Student: The target is the ATP synthase epsilon chain from Hyphomicrobiaceae.

Target sequence: MAEFSFELVSPERVLMSESVEHVVLPGSEGLLGVLSGHSPAVVTLKPGVISVLSGSTVKRKIYVRGGFAEINPETVTVLAEHAVDTEAADKDAISSELSVAEEDLADASDDDARYIAQSAIDALKSL

Starting minibinder: DRKLDYKIIQKVVEKIFKELGNKEKAFKIYKKEKEKILKKYKSKDLERQFKLLYKFLKYKYFN

The two are predicted to dock like this:
């Protein structure tokens, strides 16, 4: 299976840098699957889960909130403001992110803010 | 205005993407679009997303 370089960073540190076969990104307009050779793109990420797959098997799930992805045929770089590796995180970390998302929903002042907060809640509960 | 803030930012990102090979042009477009959009829309989320976009451009050109 062809691989490409996947890099996930926060503003101050690299969280993941690996050769991978397939990632699914939570793009603002929908889930975006990326394989080696994907045409160049830059996408805004909504709150959601990045899935790293090998074949049909999900190898890793990272929850992200606030981010951008640069996609090229041989590389994908994601900068995320918040990222939690759900395979490595304890349940307190996931619960904390859910509380933040629920507070965001309660504080939402318009339909766009509600949509974003609900998307985060739905993603976190799917874990 | 009830436009989805992520959709607005994505359009800015697409404009900058065309010039990612030219740091000076990319930052010029960033500054121009930030001024225009934050003047038109009063959204704390858009302000936050522009700050994050700036960090992304800094990472791109300095890493």
């Amino acid at each position: 299976m062809a691989e490409f370089s996947f890099e996930l960073v926060s503003p101050e540190r690299v969280l993941m840098s690996e050769s991978v076969e397939h990632v699914v990104l939570p793009g603002s307009e929908g889930l975006l699957g990326v394989l080696s050779g994907h045409s160049p793109a830059v996408v805004t990420l909504k709150p959601g889960v990045i899935s790293v797959l090998s074949g049909s098997t999900v190898k890793r799930k990272i929850y992200v909130r606030g981010g951008f992805a640069e996609i090229n045929p041989e590389t994908v770089t994601v900068l995320a403001e918040h990222a939690v590796d759900t395979e490595a995180a304890d349940k307190d970390a996931i619960s904390s992110e859910l509380s933040v998302a629920e507070e965001d929903l309660a504080d939402a002042s318009d339909d766009d803010a509600r949509y974003i907060a609900q998307s985060a809640i739905d993603a976190l509960k799917s874990l | 205005d009830r436009k989805l803030d992520y959709k607005i930012i994505q359009k800015v990102v697409e404009k900058i993407f065309k010039e990612l090979g030219n740091k000076e042009k990319a930052f010029k477009i960033y500054k121009k679009e930030k001024e225009k959009i934050l003047k038109k829309y009063k959204s704390k989320d858009l302000e936050r997303q522009f700050k994050l976009l700036y960090k992304f451009l800094k990472y791109k050109y300095f890493n």

Tutor: All structures and binding effects discussed here are computed predictions, not measurements.

Student: How would you categorise the binder substitution D45N: affinity-enhancing, affinity-reducing or affinity-neutral?

Tutor: Strongly affinity-enhancing, by prediction, so this variant becomes the parent sequence. The starting design cannot be placed on the target with confidence, whereas now Asn45, in the binder's third helix, rests against the target's Ile116. The amide keeps aspartate's size without its charge, which plausibly suits a spot near the target's acidic Asp112.

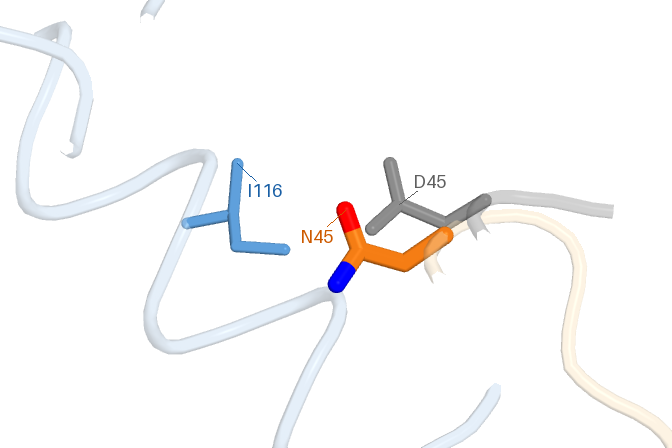
D45N beside target Ile116, with the old side chain gray, the new one orange and target residues blue. Only one of the repeated predictions is pictured each time, with dashes for its possible hydrogen bonds; the description keeps to bonds found in a majority of the models.

Student: Does L4E make this a weaker binder?

Tutor: Yes, much weaker in the prediction. Position 4, in the first helix, keeps its backbone hydrogen bond to target Asp112, while binder Arg48 loses one to the backbone of target Arg65. I suspect the added negative charge is unwelcome so close to Asp112.

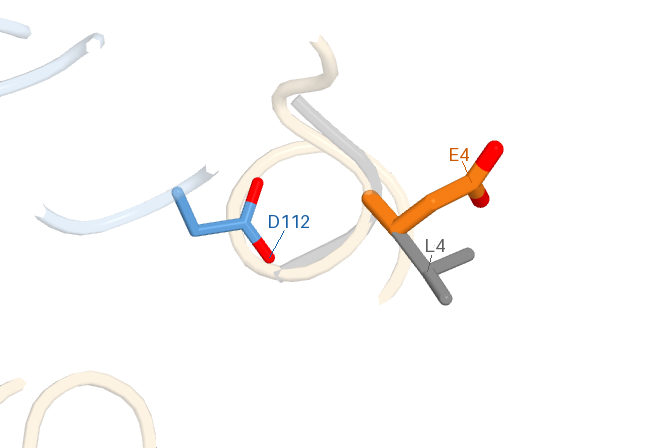
L4E with target Asp112.

Student: In which direction do R2P and K3G together push binding?

Tutor: Upward, the prediction says, and both enter the parent sequence. In the binder's opening loop, Arg2 lay against target Asp111 and Lys3 against target Tyr115. Now Pro2 takes over Tyr115, and the backbone of Gly3 hydrogen-bonds to Asp112. A rigid proline beside a flexible glycine may help the loop fit, though neither can be credited alone. Arg48's bond to Arg65 disappears here too, so it seems dispensable.

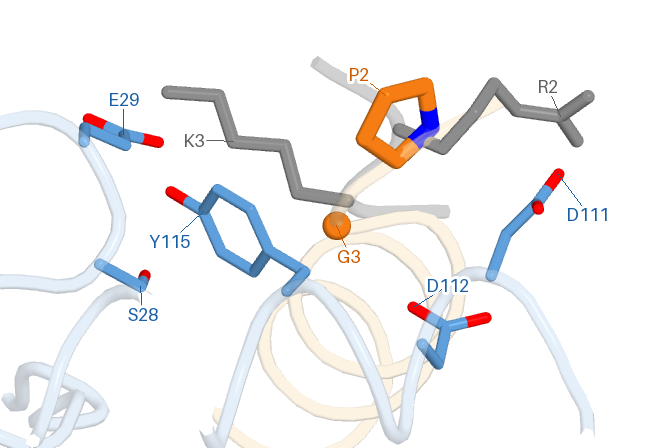
R2P and K3G near target Asp111, Asp112 and Tyr115.

Student: Might a variant with D1E, F17I, N45L and Y59F be expected to bind more poorly?

Tutor: Yes, far poorer binding is expected. Without its hydroxyl, binder residue 59 loses a hydrogen bond to target Glu7, though it still touches Val9 and Thr77. Ile17 reaches the target's Ala41 and Val42 but, unlike phenylalanine, misses Pro40. Leu45 adds contacts with Asp112 and Ala113, and position 1 stays marginal. Binder Leu52 also leaves target Leu79, and Lys55 leaves Pro11. The blame cannot be assigned to one substitution.

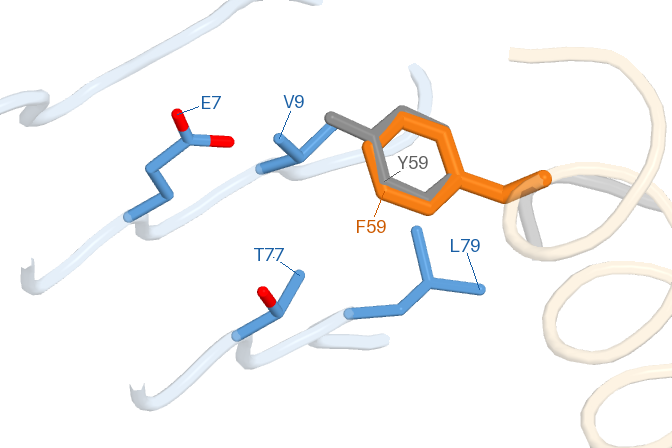
Y59F with target Glu7, Val9, Thr77 and Leu79.

Student: Does D5S bring about stronger binding than that of the parent sequence?

Tutor: Yes, stronger binding is predicted, and Ser5 is kept. Binder Asp5 held a negative charge close to target Asp112. Serine preserves the backbone hydrogen bond and adds one through its hydroxyl, apparently turning repulsion into attraction. Binder Tyr6 also gains contact with target Pro47, and Arg48 regains its bond to Arg65.

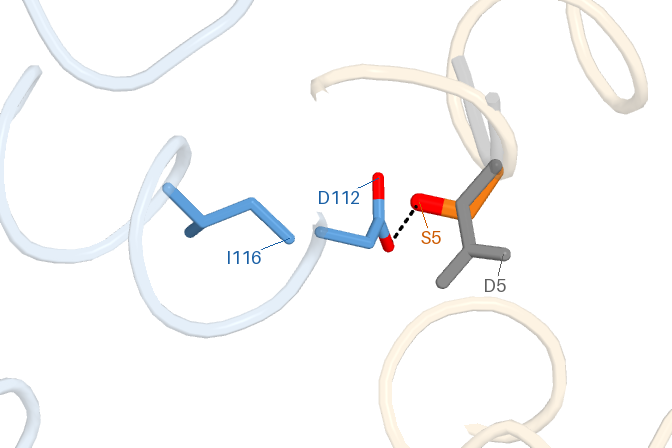
D5S with target Asp112 and Ile116.

Student: Do Y6R and F56L strengthen the binder's hold on the target?

Tutor: No, predicted binding gets much weaker. Binder Tyr6 lay among the target's Ser28, Thr44, Lys46, Pro47, Tyr115 and Ile116, and arginine retains only Ser28. In the third helix, Phe56 covered target Val42, Phe68, Ala69, Glu70 and Leu79, while leucine reaches just Phe68 and Leu79. Both sites probably need a ring's broad surface, though this variant cannot separate them.

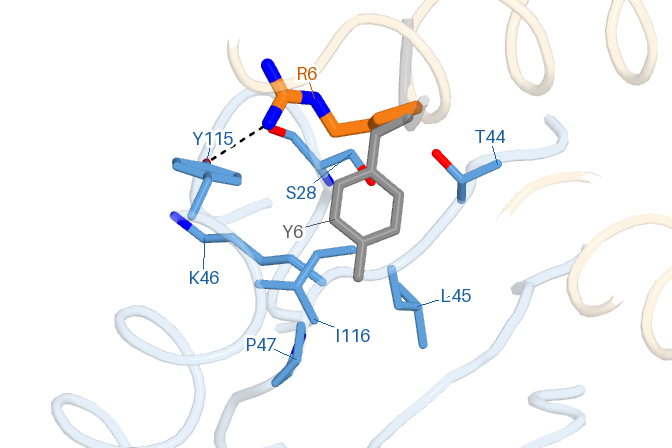
Y6R with target Ser28, Thr44, Lys46, Pro47, Tyr115 and Ile116.

Student: Which category fits I9E, V13I, F17M and S43Y together?

Tutor: Sharply affinity-reducing, as modelled. Binder Glu9 still meets target Thr44 and Phe68, but puts a charge against an aromatic ring where isoleucine offered a hydrocarbon surface. Met17 loses Pro40. Ile13 adds Thr44, and Tyr43, in a loop, settles against target Asp110 and Asp112. The charge at position 9 is a reasonable suspect, but it is not isolated.

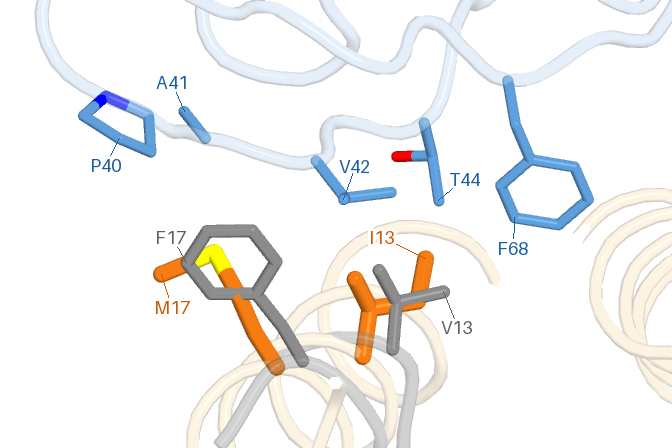
V13I and F17M with target Pro40, Ala41, Val42, Thr44 and Phe68.

Student: Do P2L, I9M, R48E and K60R make it a weaker binder?

Tutor: Yes, far weaker by prediction. The binder shifts on the target, and none of the substituted positions keeps a lasting contact. Gone are Pro2 on Tyr115, Ile9 on Thr44 and Phe68, and the salt bridges from binder Arg48 to target Glu81 and from Lys60 to Glu70. Reversing the charge that faces Glu81 could be disruptive, but with the whole pose moving, individual causes are unclear.

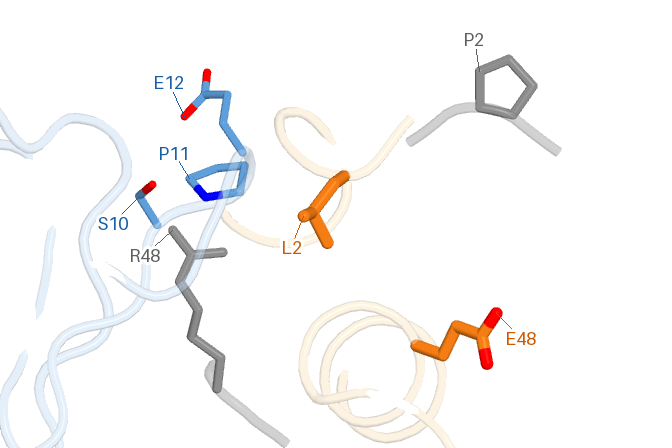
P2L and R48E, with the old binder laid onto the new pose, near target Ser10, Pro11 and Glu12.

Student: Which way do F17L and N45P push binding?

Tutor: Downward, in the prediction. Binder Phe17 spanned target Pro40, Ala41 and Val42, whereas leucine only grazes Val42. Pro45 keeps Ile116 and adds Ala113, but proline lacks a backbone NH and can disturb a helix. Either substitution could contribute.

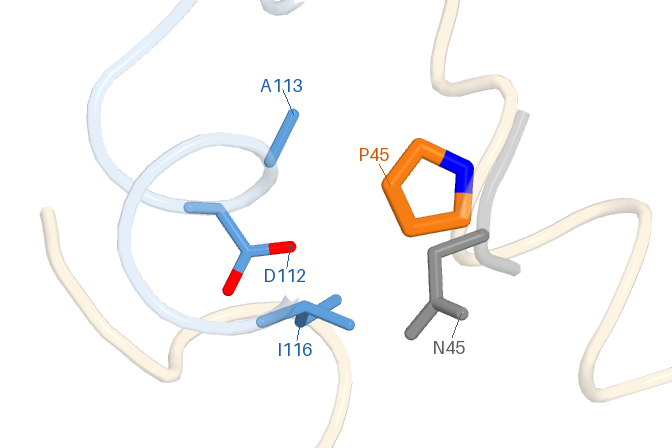
N45P with target Asp112, Ala113 and Ile116.

Student: Would you expect poorer binding with Y6F, L53R, F56H and K60P?

Tutor: Yes, much poorer binding is expected, and no reliable pose emerges. In the parent sequence, Leu53 and Phe56 both lean on target Phe68, and Lys60 pairs with Glu70. This variant makes that nonpolar face more polar and puts proline into the third helix. We therefore cannot tell whether Tyr6 needs its hydroxyl.

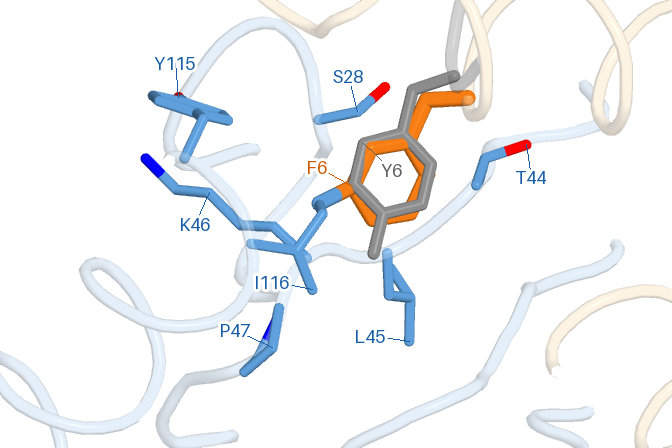
Y6F with target Ser28, Thr44, Lys46, Pro47, Tyr115 and Ile116.

Student: Do L4E and Q10Y together give stronger binding than the parent sequence?

Tutor: No, modelled binding weakens. Binder Gln10 hydrogen-bonded to target Thr44 and to the backbone of Val42 and Thr44; tyrosine gives these up to lie against Glu29. Glu4 keeps its backbone bond to Asp112. Since L4E was already unfavorable alone, the tyrosine's own effect is uncertain.

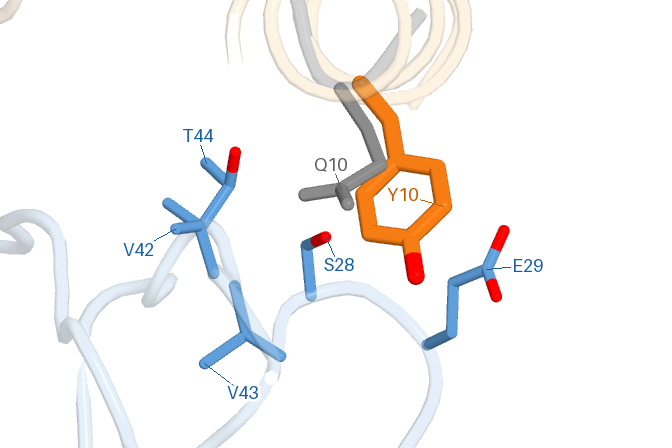
Q10Y with target Glu29, Val42 and Thr44.

Student: Do S5R and F17Y strengthen the hold?

Tutor: No, it is predicted to get much weaker. Binder Arg5 trades serine's hydrogen bonds with Asp112 for salt bridges to target Asp110 and Asp112. Tyr17 keeps phenylalanine's contacts and adds a hydrogen bond to the backbone of Ala41. These contacts look attractive and do not readily explain the drop, although the lost bonds to Asp112 may matter.

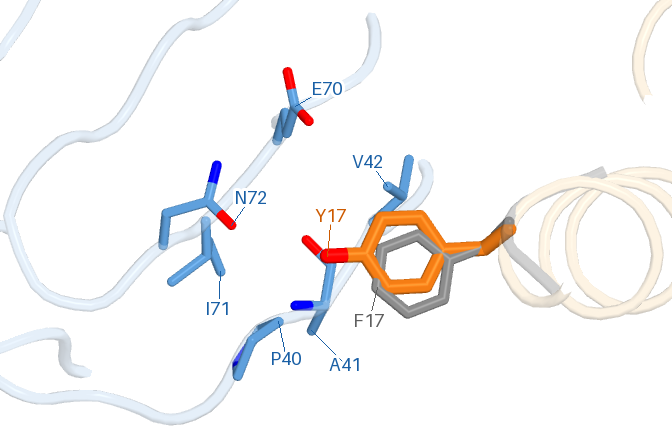
F17Y with target Pro40, Ala41 and Val42.

Student: How would you categorise S5R paired with I9L?

Tutor: Strongly affinity-reducing, according to the prediction. Arg5 again lacks serine's hydrogen bonds, and this time merely rests against Asp112. Leu9 loses target Phe68 and only brushes Thr44, and binder Tyr6 leaves Tyr115. Both arginine variants fare badly, which hints that a small hydrogen-bonding residue suits position 5 better than a long positive one, though each carries another substitution.

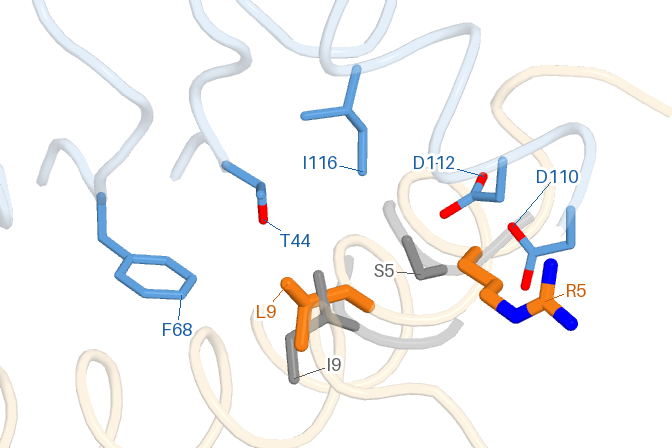
S5R and I9L with target Thr44, Phe68, Asp110 and Asp112.

Student: Do D1S, Q10N, Y30A and F62Y make it a weaker binder?

Tutor: No, a stronger one by prediction, and all four join the parent sequence. The shorter Asn10 gives up glutamine's bonds to the target backbone and hydrogen-bonds to Ser28 and Thr44. Ser1 only skims Asp111 and Asp112, but removes a negative charge near them, and Pro2 gains contact with Asp111. Positions 30 and 62 have no persistent target contact before or after. Positions 1 and 10 offer the likelier explanations, but neither is isolated.

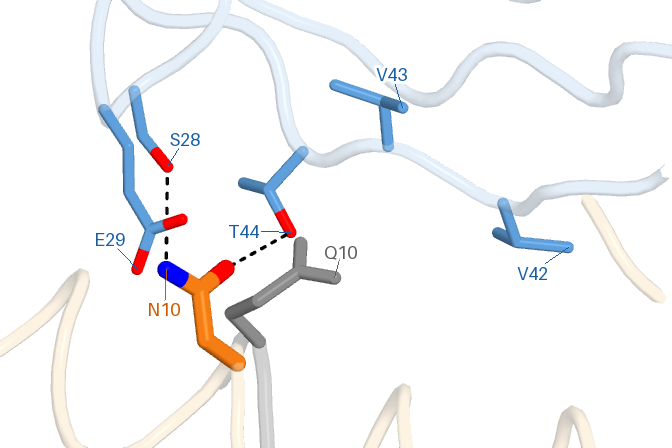
Q10N with target Ser28, Val42 and Thr44.

Student: In which direction does S1G push binding?

Tutor: Downward, as computed. Ser1 hardly touched Asp111 and Asp112, and Gly1 hardly touches Tyr115, but the neighbors change: Pro2 leaves Asp111, and Gly3 loses its backbone bond to Asp112. Glycine at the tip may leave this loop too mobile.

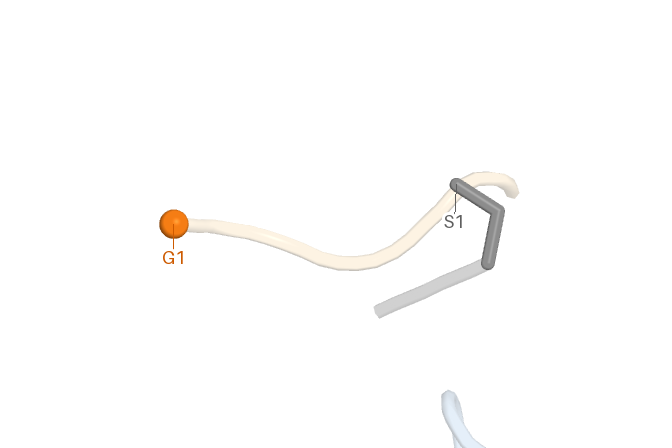
S1G, with the old binder laid onto the new pose and no target residue near enough to draw.

Student: Might the L52N variant be expected to bind more poorly?

Tutor: No; predicted binding is similar, and the parent sequence keeps leucine. In the third helix, Leu52 contacts target Gly67, Phe68, Leu79 and Glu81. Asparagine loses Gly67 and Leu79 but hydrogen-bonds to Glu81, while binder Asn45 gains a bond to Asp112 and Tyr59 reaches Leu79. Those gains may offset the lost packing.

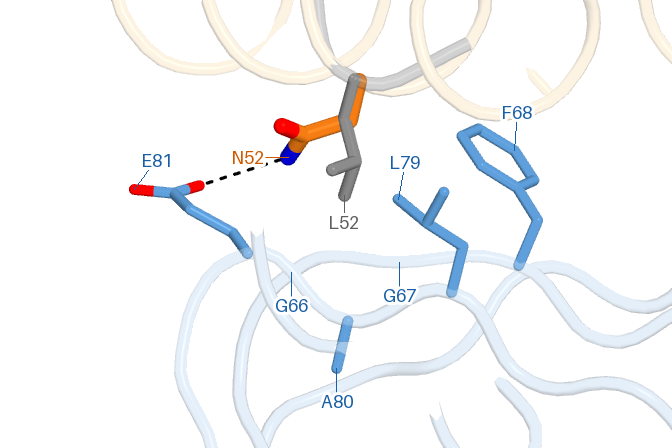
L52N with target Gly67, Phe68, Leu79 and Glu81.

Student: Does Y6D bring about stronger binding than that of the parent sequence?

Tutor: No, predicted binding weakens greatly. Aspartate keeps only Ser28, abandoning Thr44, Lys46, Tyr115 and Ile116. The opening loop suffers too, with Pro2 losing Asp111 and Tyr115 and Gly3 losing its bond to Asp112. This lone substitution suggests that Tyr6 both fills its own site and anchors the loop.

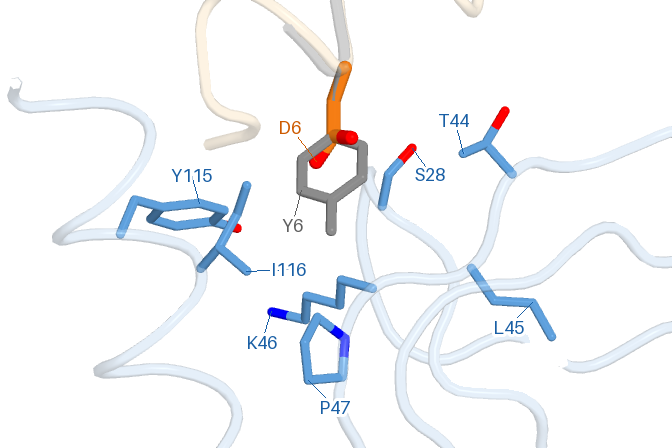
Y6D with target Ser28, Thr44, Lys46, Tyr115 and Ile116.

Student: Do P2K, G3H, N10G and R48K strengthen the hold on the target?

Tutor: No, it gets far weaker in the prediction. Lys2 keeps Asp111 but loses Tyr115, which His3 takes up while forfeiting the backbone bond to Asp112. Gly10 has no side chain to bond with Ser28 and Thr44. Lys48, though still positive, loses the salt bridge to Glu81. Any of these losses could contribute.

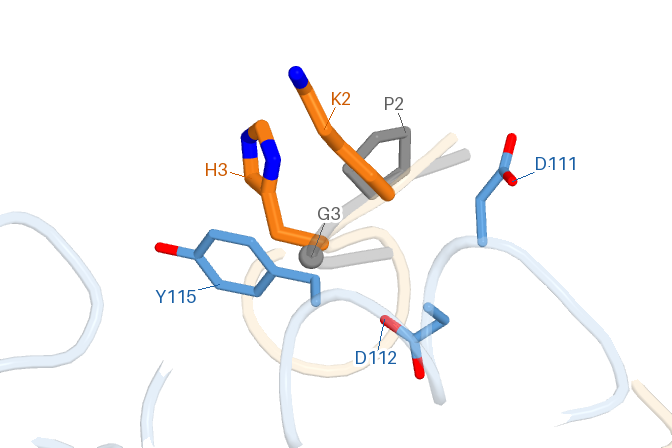
P2K and G3H with target Asp111, Asp112 and Tyr115.

Student: Which design comes out best overall?

Tutor: The one carrying D1S, R2P, K3G, D5S, Q10N, Y30A, D45N and F62Y. It has a confidently modelled interface and is predicted to bind far better than the start.

Final sequence: SPGLSYKIINKVVEKIFKELGNKEKAFKIAKKEKEKILKKYKSKNLERQFKLLYKFLKYKYYN

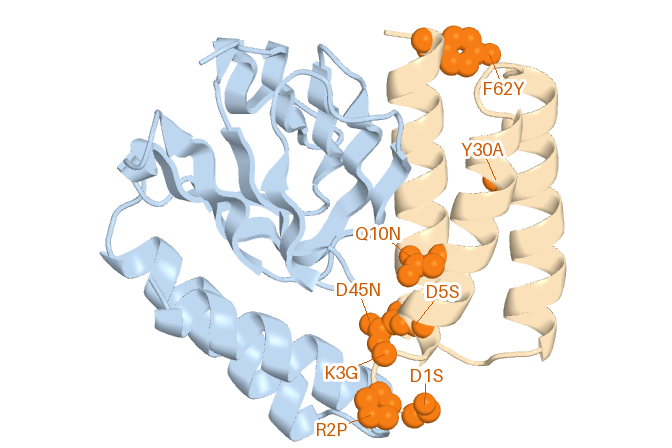
The whole final complex, with the target pale blue, the binder pale orange and side chains that differ from the start as orange spheres.

Student: What does this target want from a binder?

Tutor: Near the target's Asp111, Asp112, Tyr115 and Ile116, the predictions favor uncharged binder residues: Ser1, a Pro2–Gly3 loop, Leu4, a small hydrogen-bonding Ser5, an aromatic Tyr6 and Asn45. Single substitutions support positions 1, 4, 5, 6 and 45; most other preferences rest on combined changes and modelled contacts.

Across target Pro40 to Thr44 and Phe68, they favor nonpolar Ile9, Val13, Phe17, Leu53 and Phe56, with an amide at position 10 for Thr44. Binder Arg48 and Lys60 supply positive partners for Glu81 and Glu70, and Tyr59 offers a hydroxyl to Glu7. Position 52 accepts leucine or asparagine.

The predictions argue against acidic residues at positions 4, 5, 6 and 45 and against glycine at position 1. More tentatively, they discourage arginine at 5, replacing the rings at 17 and 56, and breaking the salt bridges.